# Side-chain substitutions in a minibinder against a hemerythrin-like protein

## The sequences and the site

The target was a bacterial hemerythrin-like domain-containing protein: MIMKTINWRDEFSVGVDEMDRQHKKLLTMINRLIEEQHTLTDQKTIAELLDGMIDYAQEHFRAEEFLMAEYDYDRKAWQEMRHKEFIDKTLSFMTAADIGPNILSVALLDFLSSWLVNHILTEDMQYKEFFRSKGLS

The starting design was a 68-residue minibinder: SAADLRRAREEFARRYPIRNPRRARKAFRLVVRYYGAPALVPGAPSADYSDEEIDRVSDEYLEELARQ

This is the structural model for those sequences.
């Protein structure tokens, strides 16, 4: 089942302007993929959008981990484990030998979009008060 | 160096025998960008490859597989 699009709301802010900007960009990419999947007619476009989202998610994770290291965030290891899970799952989909191209794209999109939405809207909220206490905005 | 990235690509190809050239390129690129070359070749530099270098070696991998 294809997810509904999710528009940014101020309550999604994690209190760090650069992370909010990156979360907004990820949500935009996810929303575009959800919209394109509903049409289901252009596999090249879906593949390109998916590649772009995966690339940007990696950049976002690096930026988060760098920030967490810089401020000595006490749950940094847990966040790194979650980010590793995303990458490992993506890799497992890409290395599966017997998955057809349509099944691979649909299953991968559904997993990655659901994972990212949960991560950026709920799990990243856990660092909001920590970075606020460090004076970061 | 590009030599380290090509060694990493050879090791990646051995660990993950992906036949689809585009999928193989994407998976190799993903591993190097996130985990770095040392995940595949211990002792390789962990953080020194530009995206351009990574993309070049990834494209070579795709071209090699497409010729098969």
């Amino acid at each position: 089942m294809i997810m509904k699009t999710i528009n940014w709301r101020d309550e999604f802010s994690v209190g760090v302007d650069e992370m909010d900007r990156q979360h907004k960009k990820l949500l935009t990419m996810i929303n575009r993929l959800i919209e394109e999947q509903h049409t289901l007619t252009d596999q090249k476009t879906i593949a390109e959008l998916l590649d772009g989202m995966i690339d940007y998610a990696q950049e976002h994770f690096r930026a988060e981990e760098f920030l967490m290291a810089e401020y000595d965030y006490d749950r940094k290891a847990w966040q790194e484990m979650r980010h590793k899970e995303f990458i490992d799952k993506t890799l497992s989909f890409m290395t599966a030998a017997d998955i057809g191209p349509n099944i691979l794209s649909v299953a991968l999109l559904d997993f990655l979009s659901s994972w990212l939405v949960n991560h950026i809207l709920t799990e990243d909220m856990q660092y909001k008060e920590f970075f606020r206490s460090k004076g970061l905005s | 160096s590009a030599a380290d990235l090509r060694r990493a690509r050879e090791e990646f190809a051995r660990r993950y025998p992906i036949r689809n050239p585009r999928r193989a390129r994407k998976a190799f690129r993903l591993v190097v960008r996130y985990y770095g070359a040392p995940a595949l070749v211990p002792g390789a530099p962990s953080a020194d490859y530009s995206d351009e270098e990574i993309d070049r070696v990834s494209d070579e991998y795709l071209e090699e597989l497409a010729r098969q």

The site lay on a helical face of the target, where nonpolar Ile87, Leu91 and Met94 were bordered by acidic residues, including Asp51, Asp55, Glu65 and Asp88. The binder met it mainly through its second helix. Binder Arg23 and Ala27 lay against target Met94, binder Leu30 occupied the middle, and binder Tyr34 and Tyr35 reached target Lys84 and Ile87. The binder's Lys26, Arg29 and Arg33 formed salt bridges along the acidic border, while the loop preceding the helix rested on target Thr95.

All structures here were computed, and the binding outcomes were predicted from them rather than measured. Each round made a substitution in the parent, the best design up to that point, and was judged against it.

## The end of the second helix

Round 1 changed binder tyrosine 35 to phenylalanine, which was disfavored by the calculation. Tyr35 had lain against target Lys84 and Ile87 and formed a hydrogen bond with Asp88. Phenylalanine keeps the ring but lacks the hydroxyl, suggesting that this group helped to seat the starting design. The variant could not be placed reliably, so its own contacts were unknown.

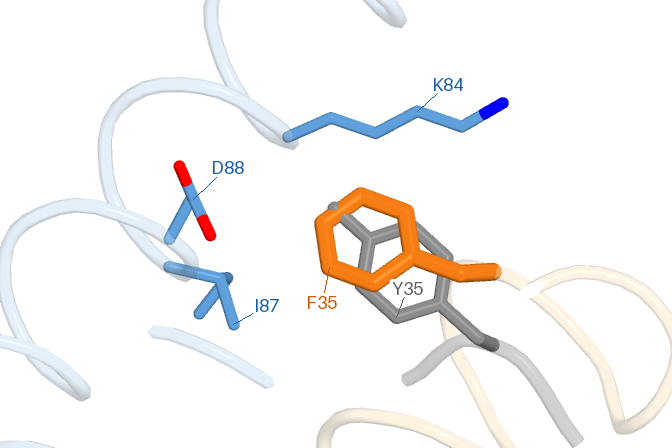
Binder tyrosine 35 (gray) to phenylalanine (orange), with target Lys84, Ile87 and Asp88 in blue. These views use one predicted model apiece and draw its polar contacts as dashes; only those that persist from model to model count as bonds in the text.

In round 2, binder tyrosine 35 was changed to glutamine, and the modelled interface deteriorated. No dependable arrangement of the complex emerged. An amide could in principle bond to target Asp88, but it probably made a poor replacement for the ring against Lys84 and Ile87.

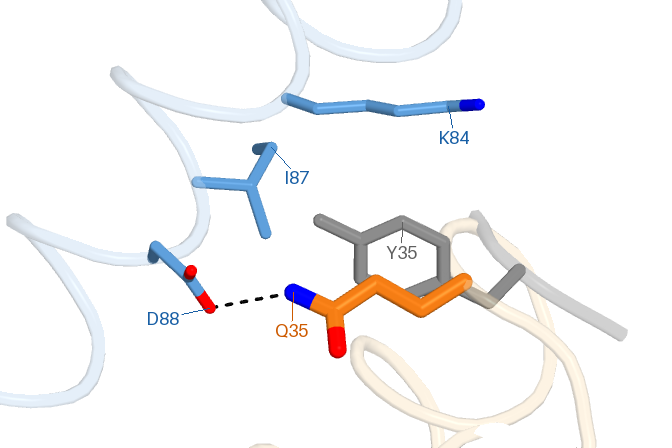
Binder tyrosine 35 to glutamine, beside target Lys84, Ile87 and Asp88.

Round 3, binder tyrosine 35 to arginine, was also disfavored. Although a positive charge might have paired with target Asp88, the binder's position became uncertain. Together these variants suggested that the site preferred an aromatic ring and a polar tip in the same side chain, and Tyr35 was retained.

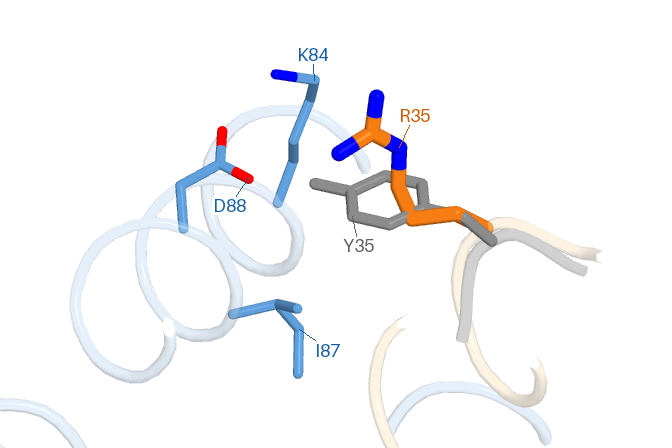
Binder tyrosine 35 to arginine, superimposed on the parent's pose, with target Lys84, Ile87 and Asp88.

## The surface around target Leu91 and Met94

Round 4 changed binder alanine 27 to aspartate, and the modelled interface deteriorated sharply. The methyl group of Ala27, on the second helix, had rested against target Met94. The variant gave no trustworthy pose, plausibly because a carboxylate pressed against methionine would give up water without gaining a polar partner.

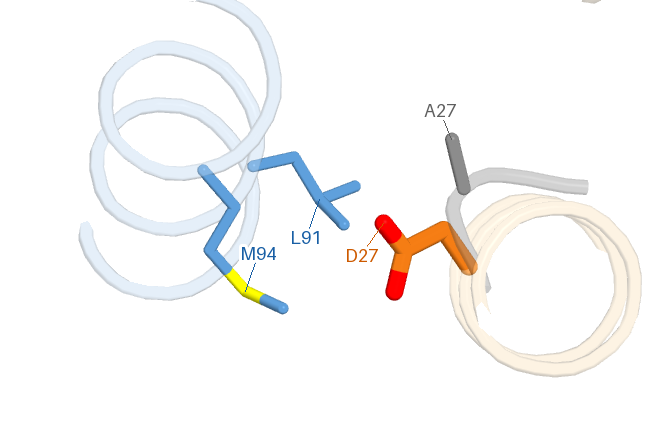
Binder alanine 27 to aspartate, near target Leu91 and Met94.

In round 5, the substitution of binder phenylalanine 12 to tyrosine was strongly disfavored. Phe12, on the first helix, had only grazed target Leu91, and the variant could not be positioned with confidence. So marginal a contact did not explain the size of the effect.

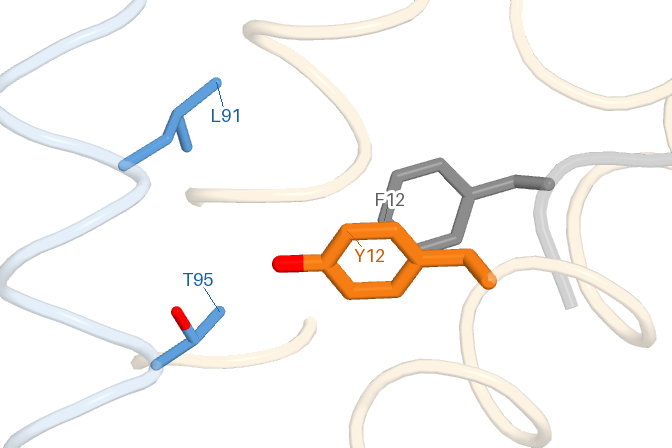
Binder phenylalanine 12 to tyrosine, with target Leu91 and Thr95.

## The flanks and centre of the second helix

Round 6 took binder tyrosine 34 to leucine, which the calculation disfavored. Tyr34 had packed against target His83, Lys84 and Ile87 while forming a hydrogen bond to Glu65. Leucine is shorter and has no polar group, which may be why the variant found no well-defined place on the target.

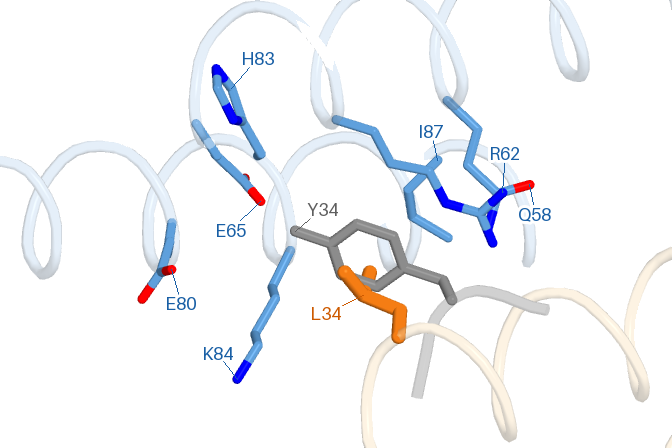
Binder tyrosine 34 to leucine, among target residues including Glu65, His83, Lys84 and Ile87.

In round 7, binder arginine 23 was changed to lysine, and the modelled interface deteriorated. At the opposite end of the helix, Arg23 had touched target Met94 and Leu104 and bonded to the backbone of Ala96. The lysine complex was too uncertain to interpret, but keeping the positive charge was apparently not enough to replace arginine's broader, planar end.

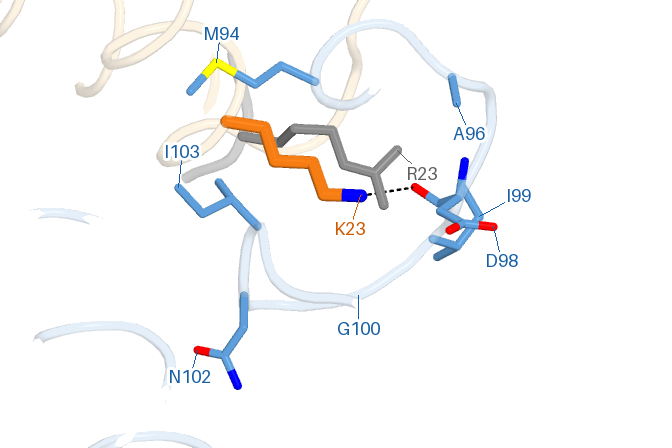
Binder arginine 23 to lysine, near target residues including Met94, Ala96 and Asp98.

Round 8, binder tyrosine 34 to lysine, was strongly disfavored. Lysine might have replaced the hydrogen bond to target Glu65 with a salt bridge, yet no reliable complex was obtained. A flexible, charged chain probably could not reproduce the ring's packing against target His83 and Ile87. The starting design remained the parent.

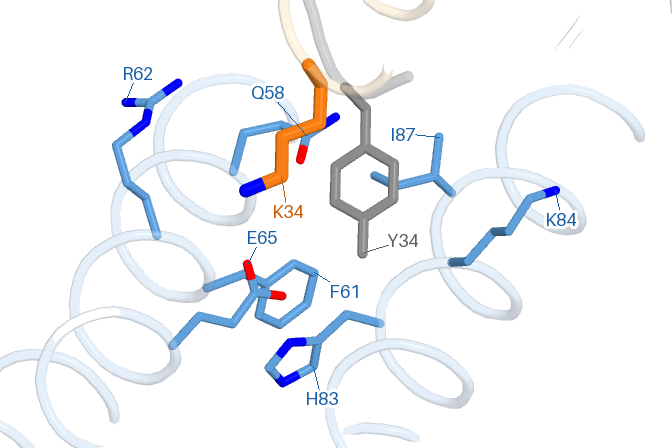
Binder tyrosine 34 to lysine, with target residues including Phe61, Arg62, Glu65 and Ile87.

Round 9 changed binder arginine 23 to phenylalanine, and the modelled interface improved. Phe23 kept the contact with target Met94 but exchanged Leu104 and the Ala96 hydrogen bond for packing against Ala47 and Leu50. This nonpolar patch appeared to suit an aromatic ring better than either basic side chain.

Neighbouring contacts also changed. In the binder's loop, Tyr16 gained target Leu91, Pro17 gained target Thr95, and Ile18 moved from target Thr95 to Met94. Binder Lys26 and Ala27 lost touch with that methionine. The Phe23 design became the parent.

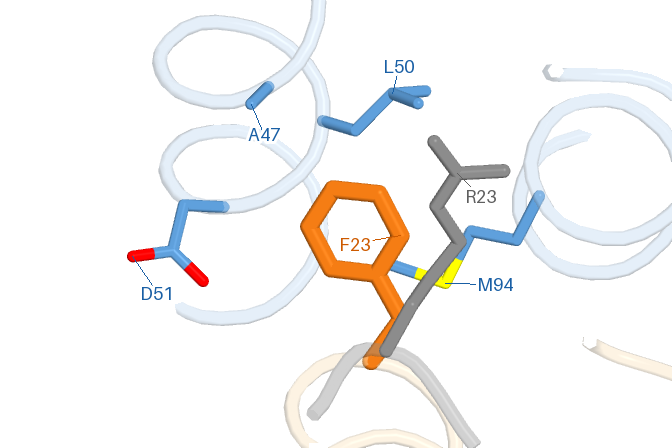
Binder arginine 23 to phenylalanine, with the old binder superimposed on the new pose beside target Ala47, Leu50, Asp51 and Met94.

In round 10, the substitution of binder leucine 30 to phenylalanine was favored by the calculation. In the parent, Leu30 touched target Ala57, Gln58 and Ile87. Phe30 kept these and reached Ile54, probably filling the centre of the site more completely.

Binder Tyr16 also gained a hydrogen bond to target Asp88, and binder Ile18 regained target Thr95. These gains seemed to outweigh the loss of salt bridges from binder Arg22 and Lys26 to target Asp51, and of the contact between binder Val31 and target Leu91. Phe30 was carried forward with Phe23.

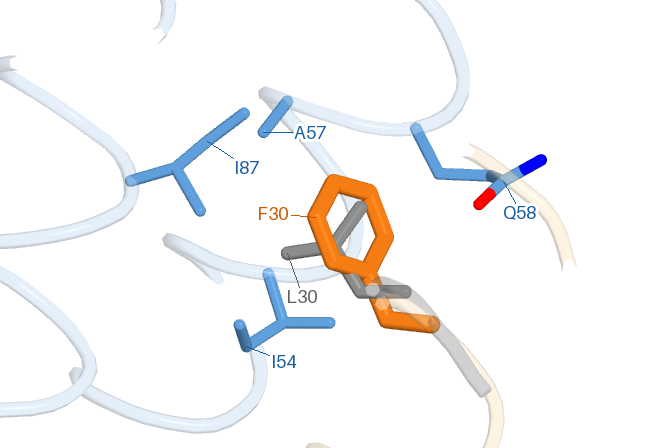
Binder leucine 30 to phenylalanine, with target Ile54, Ala57, Gln58 and Ile87.

Round 11 changed binder tyrosine 34 to arginine, and the modelled interface deteriorated greatly. Tyr34 by then lay against target Phe61, Arg62 and Ile87, still bonded to Glu65, whereas the variant had no secure placement. Repulsion from target Arg62 may have contributed, but the loss common to leucine, lysine and arginine was the hydroxyl-bearing ring.

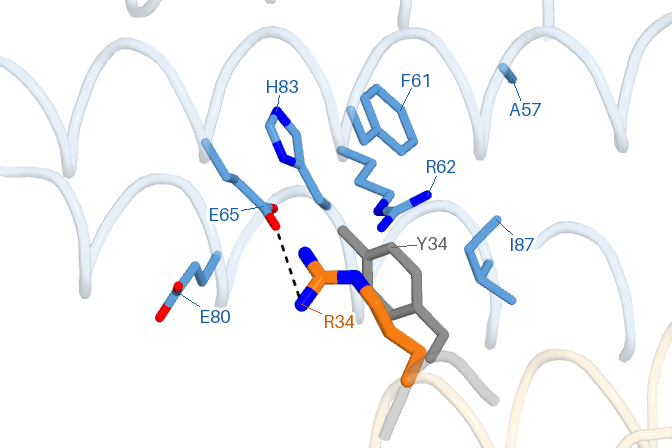
Binder tyrosine 34 to arginine, among target residues including Phe61, Arg62, Glu65 and Ile87.

## The loop and the edges of the site

Round 12, binder proline 17 to leucine, was strongly disfavored. Pro17 had rested on target Thr95, and the variant's contacts could not be established. Because proline restricts the backbone, it may have held the loop in a shape that presented binder Tyr16 and Ile18 to the target.

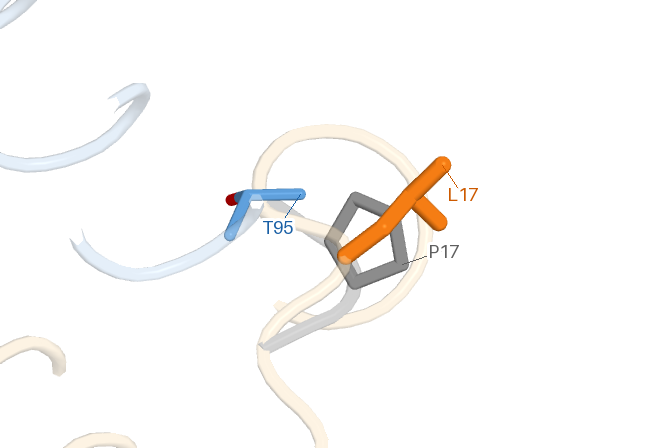
Binder proline 17 to leucine, superimposed on the parent's pose beside target Thr95.

Round 13 changed binder tyrosine 35 to glutamine, now alongside Phe23 and Phe30, and the modelled interface deteriorated sharply. In this parent Tyr35 packed against target Ile87 without bonding to Asp88, yet its replacement again left the pose unresolved. This suggested that the ring had value beyond positioning a hydroxyl.

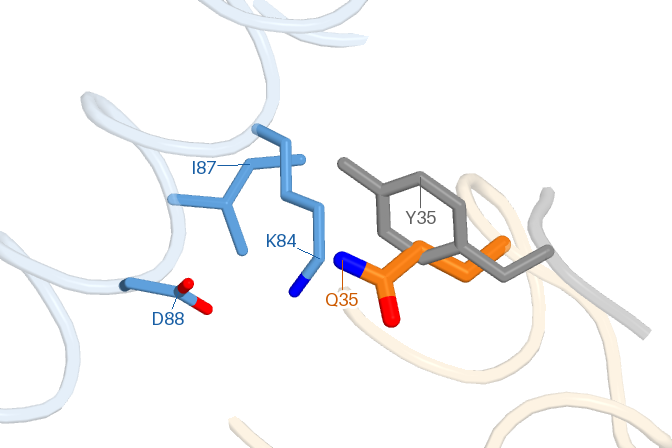
Binder tyrosine 35 to glutamine, with target Lys84, Ile87 and Asp88.

In round 14, the reversion of binder phenylalanine 23 to arginine was heavily disfavored. The binder shifted, and Arg23 merely brushed target Met94, giving up the ring's contacts with Ala47 and Leu50. Binder Lys26 recovered its salt bridge to target Asp51, while binder Tyr16 lost its bond to target Asp88. The result supported a preference for nonpolar packing at this edge, and Phe23 stayed.

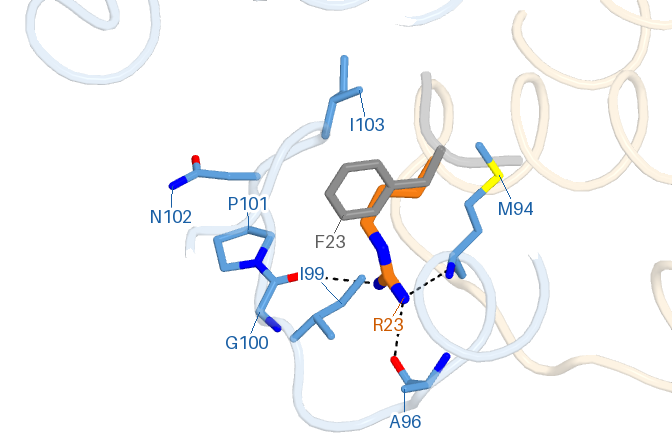
Binder phenylalanine 23 to arginine, with the old binder superimposed on the new pose near target residues including Met94, Ala96 and Ile99.

## The third helix and the central contact

Round 15 changed binder leucine 62 to alanine, and the modelled interface improved. Neither side chain, on the third helix, made a consistent contact with the target, although binder Tyr34 gained a hydrogen bond to the backbone of target Arg62. A small adjustment within the binder was possible, but the contacts did not establish a cause. Ala62 was kept in the new parent.

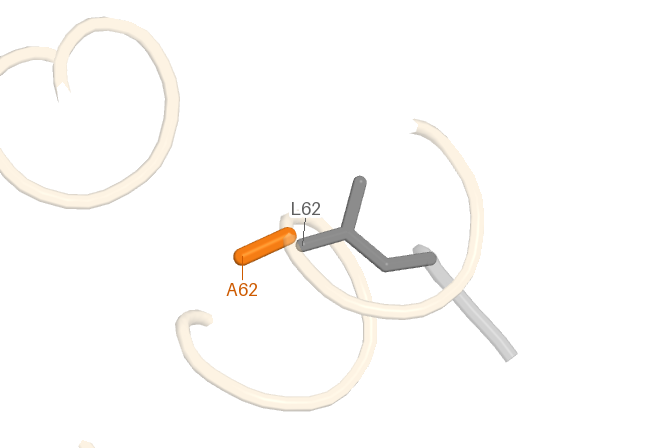
Binder leucine 62 to alanine, with the old binder superimposed on the new pose and no target residue near enough to draw.

Round 16, binder phenylalanine 30 to leucine, was strongly disfavored by the calculation. Leu30 retained target Ile54, Gln58 and Ile87 but lost Ala57, touching Thr90 and Leu91 instead. The hydrogen bonds from binder Tyr16 to target Asp88 and from binder Tyr34 to the target Arg62 backbone disappeared.

A restored salt bridge between binder Lys26 and target Asp51 did not compensate, nor did new packing of binder Tyr34 and Tyr35 against target Glu65 and Lys84, respectively. The ring at position 30 therefore seemed to influence how the surrounding interface was seated, and the parent was retained.

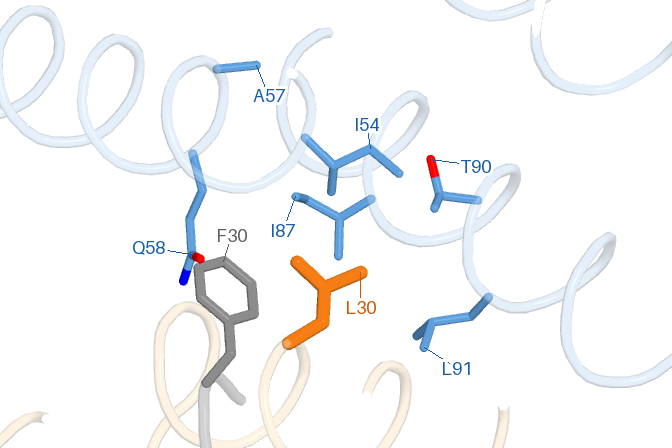
Binder phenylalanine 30 to leucine, with target Ile54, Ala57, Gln58, Ile87, Thr90 and Leu91.

## The interface as a whole

The best design came from round 15 and combined arginine 23 to phenylalanine, leucine 30 to phenylalanine and leucine 62 to alanine. It was strongly favored over the starting design, and its interface was predicted with confidence.

Its sequence was: SAADLRRAREEFARRYPIRNPRFARKAFRFVVRYYGAPALVPGAPSADYSDEEIDRVSDEYAEELARQ

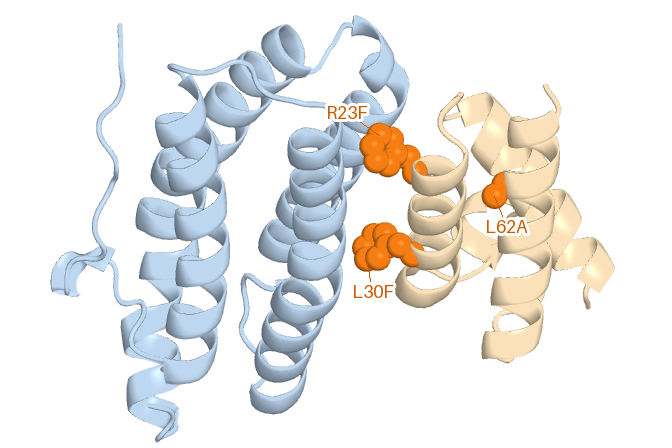
The final complex, with the target in pale blue, the binder in pale orange and the side chains that differ from the start as orange spheres.

The predictions favored a binder that laid aromatic side chains along one helical face. Phenylalanine suited position 23, against target Ala47, Leu50 and Met94, and position 30, against target Ile54, Ala57, Gln58 and Ile87; a reversion supported each choice. Tyrosine was preferred to every alternative tried at position 34, where it combined packing with a hydrogen bond to target Glu65, and at position 35, beside target Ile87.

In the binder's loop, proline was favored at position 17, between Tyr16, which bonded to target Asp88, and Ile18, which covered target Met94 and Thr95. Binder Arg19 and Lys26 formed salt bridges with target Asp98 and Asp55, respectively, although neither was tested by substitution. Away from the main contacts, the calculation preferred phenylalanine at binder position 12 and alanine at 62, for unclear reasons.

The predictions argued against an acidic side chain in place of the binder's small Ala27, and against exchanging its interface rings for leucine or for flexible polar or basic residues, even beside a target carboxylate. They favored aromatic packing on the target's nonpolar patches, supported by tyrosine hydrogen bonds, even at the cost of a salt bridge at the rim.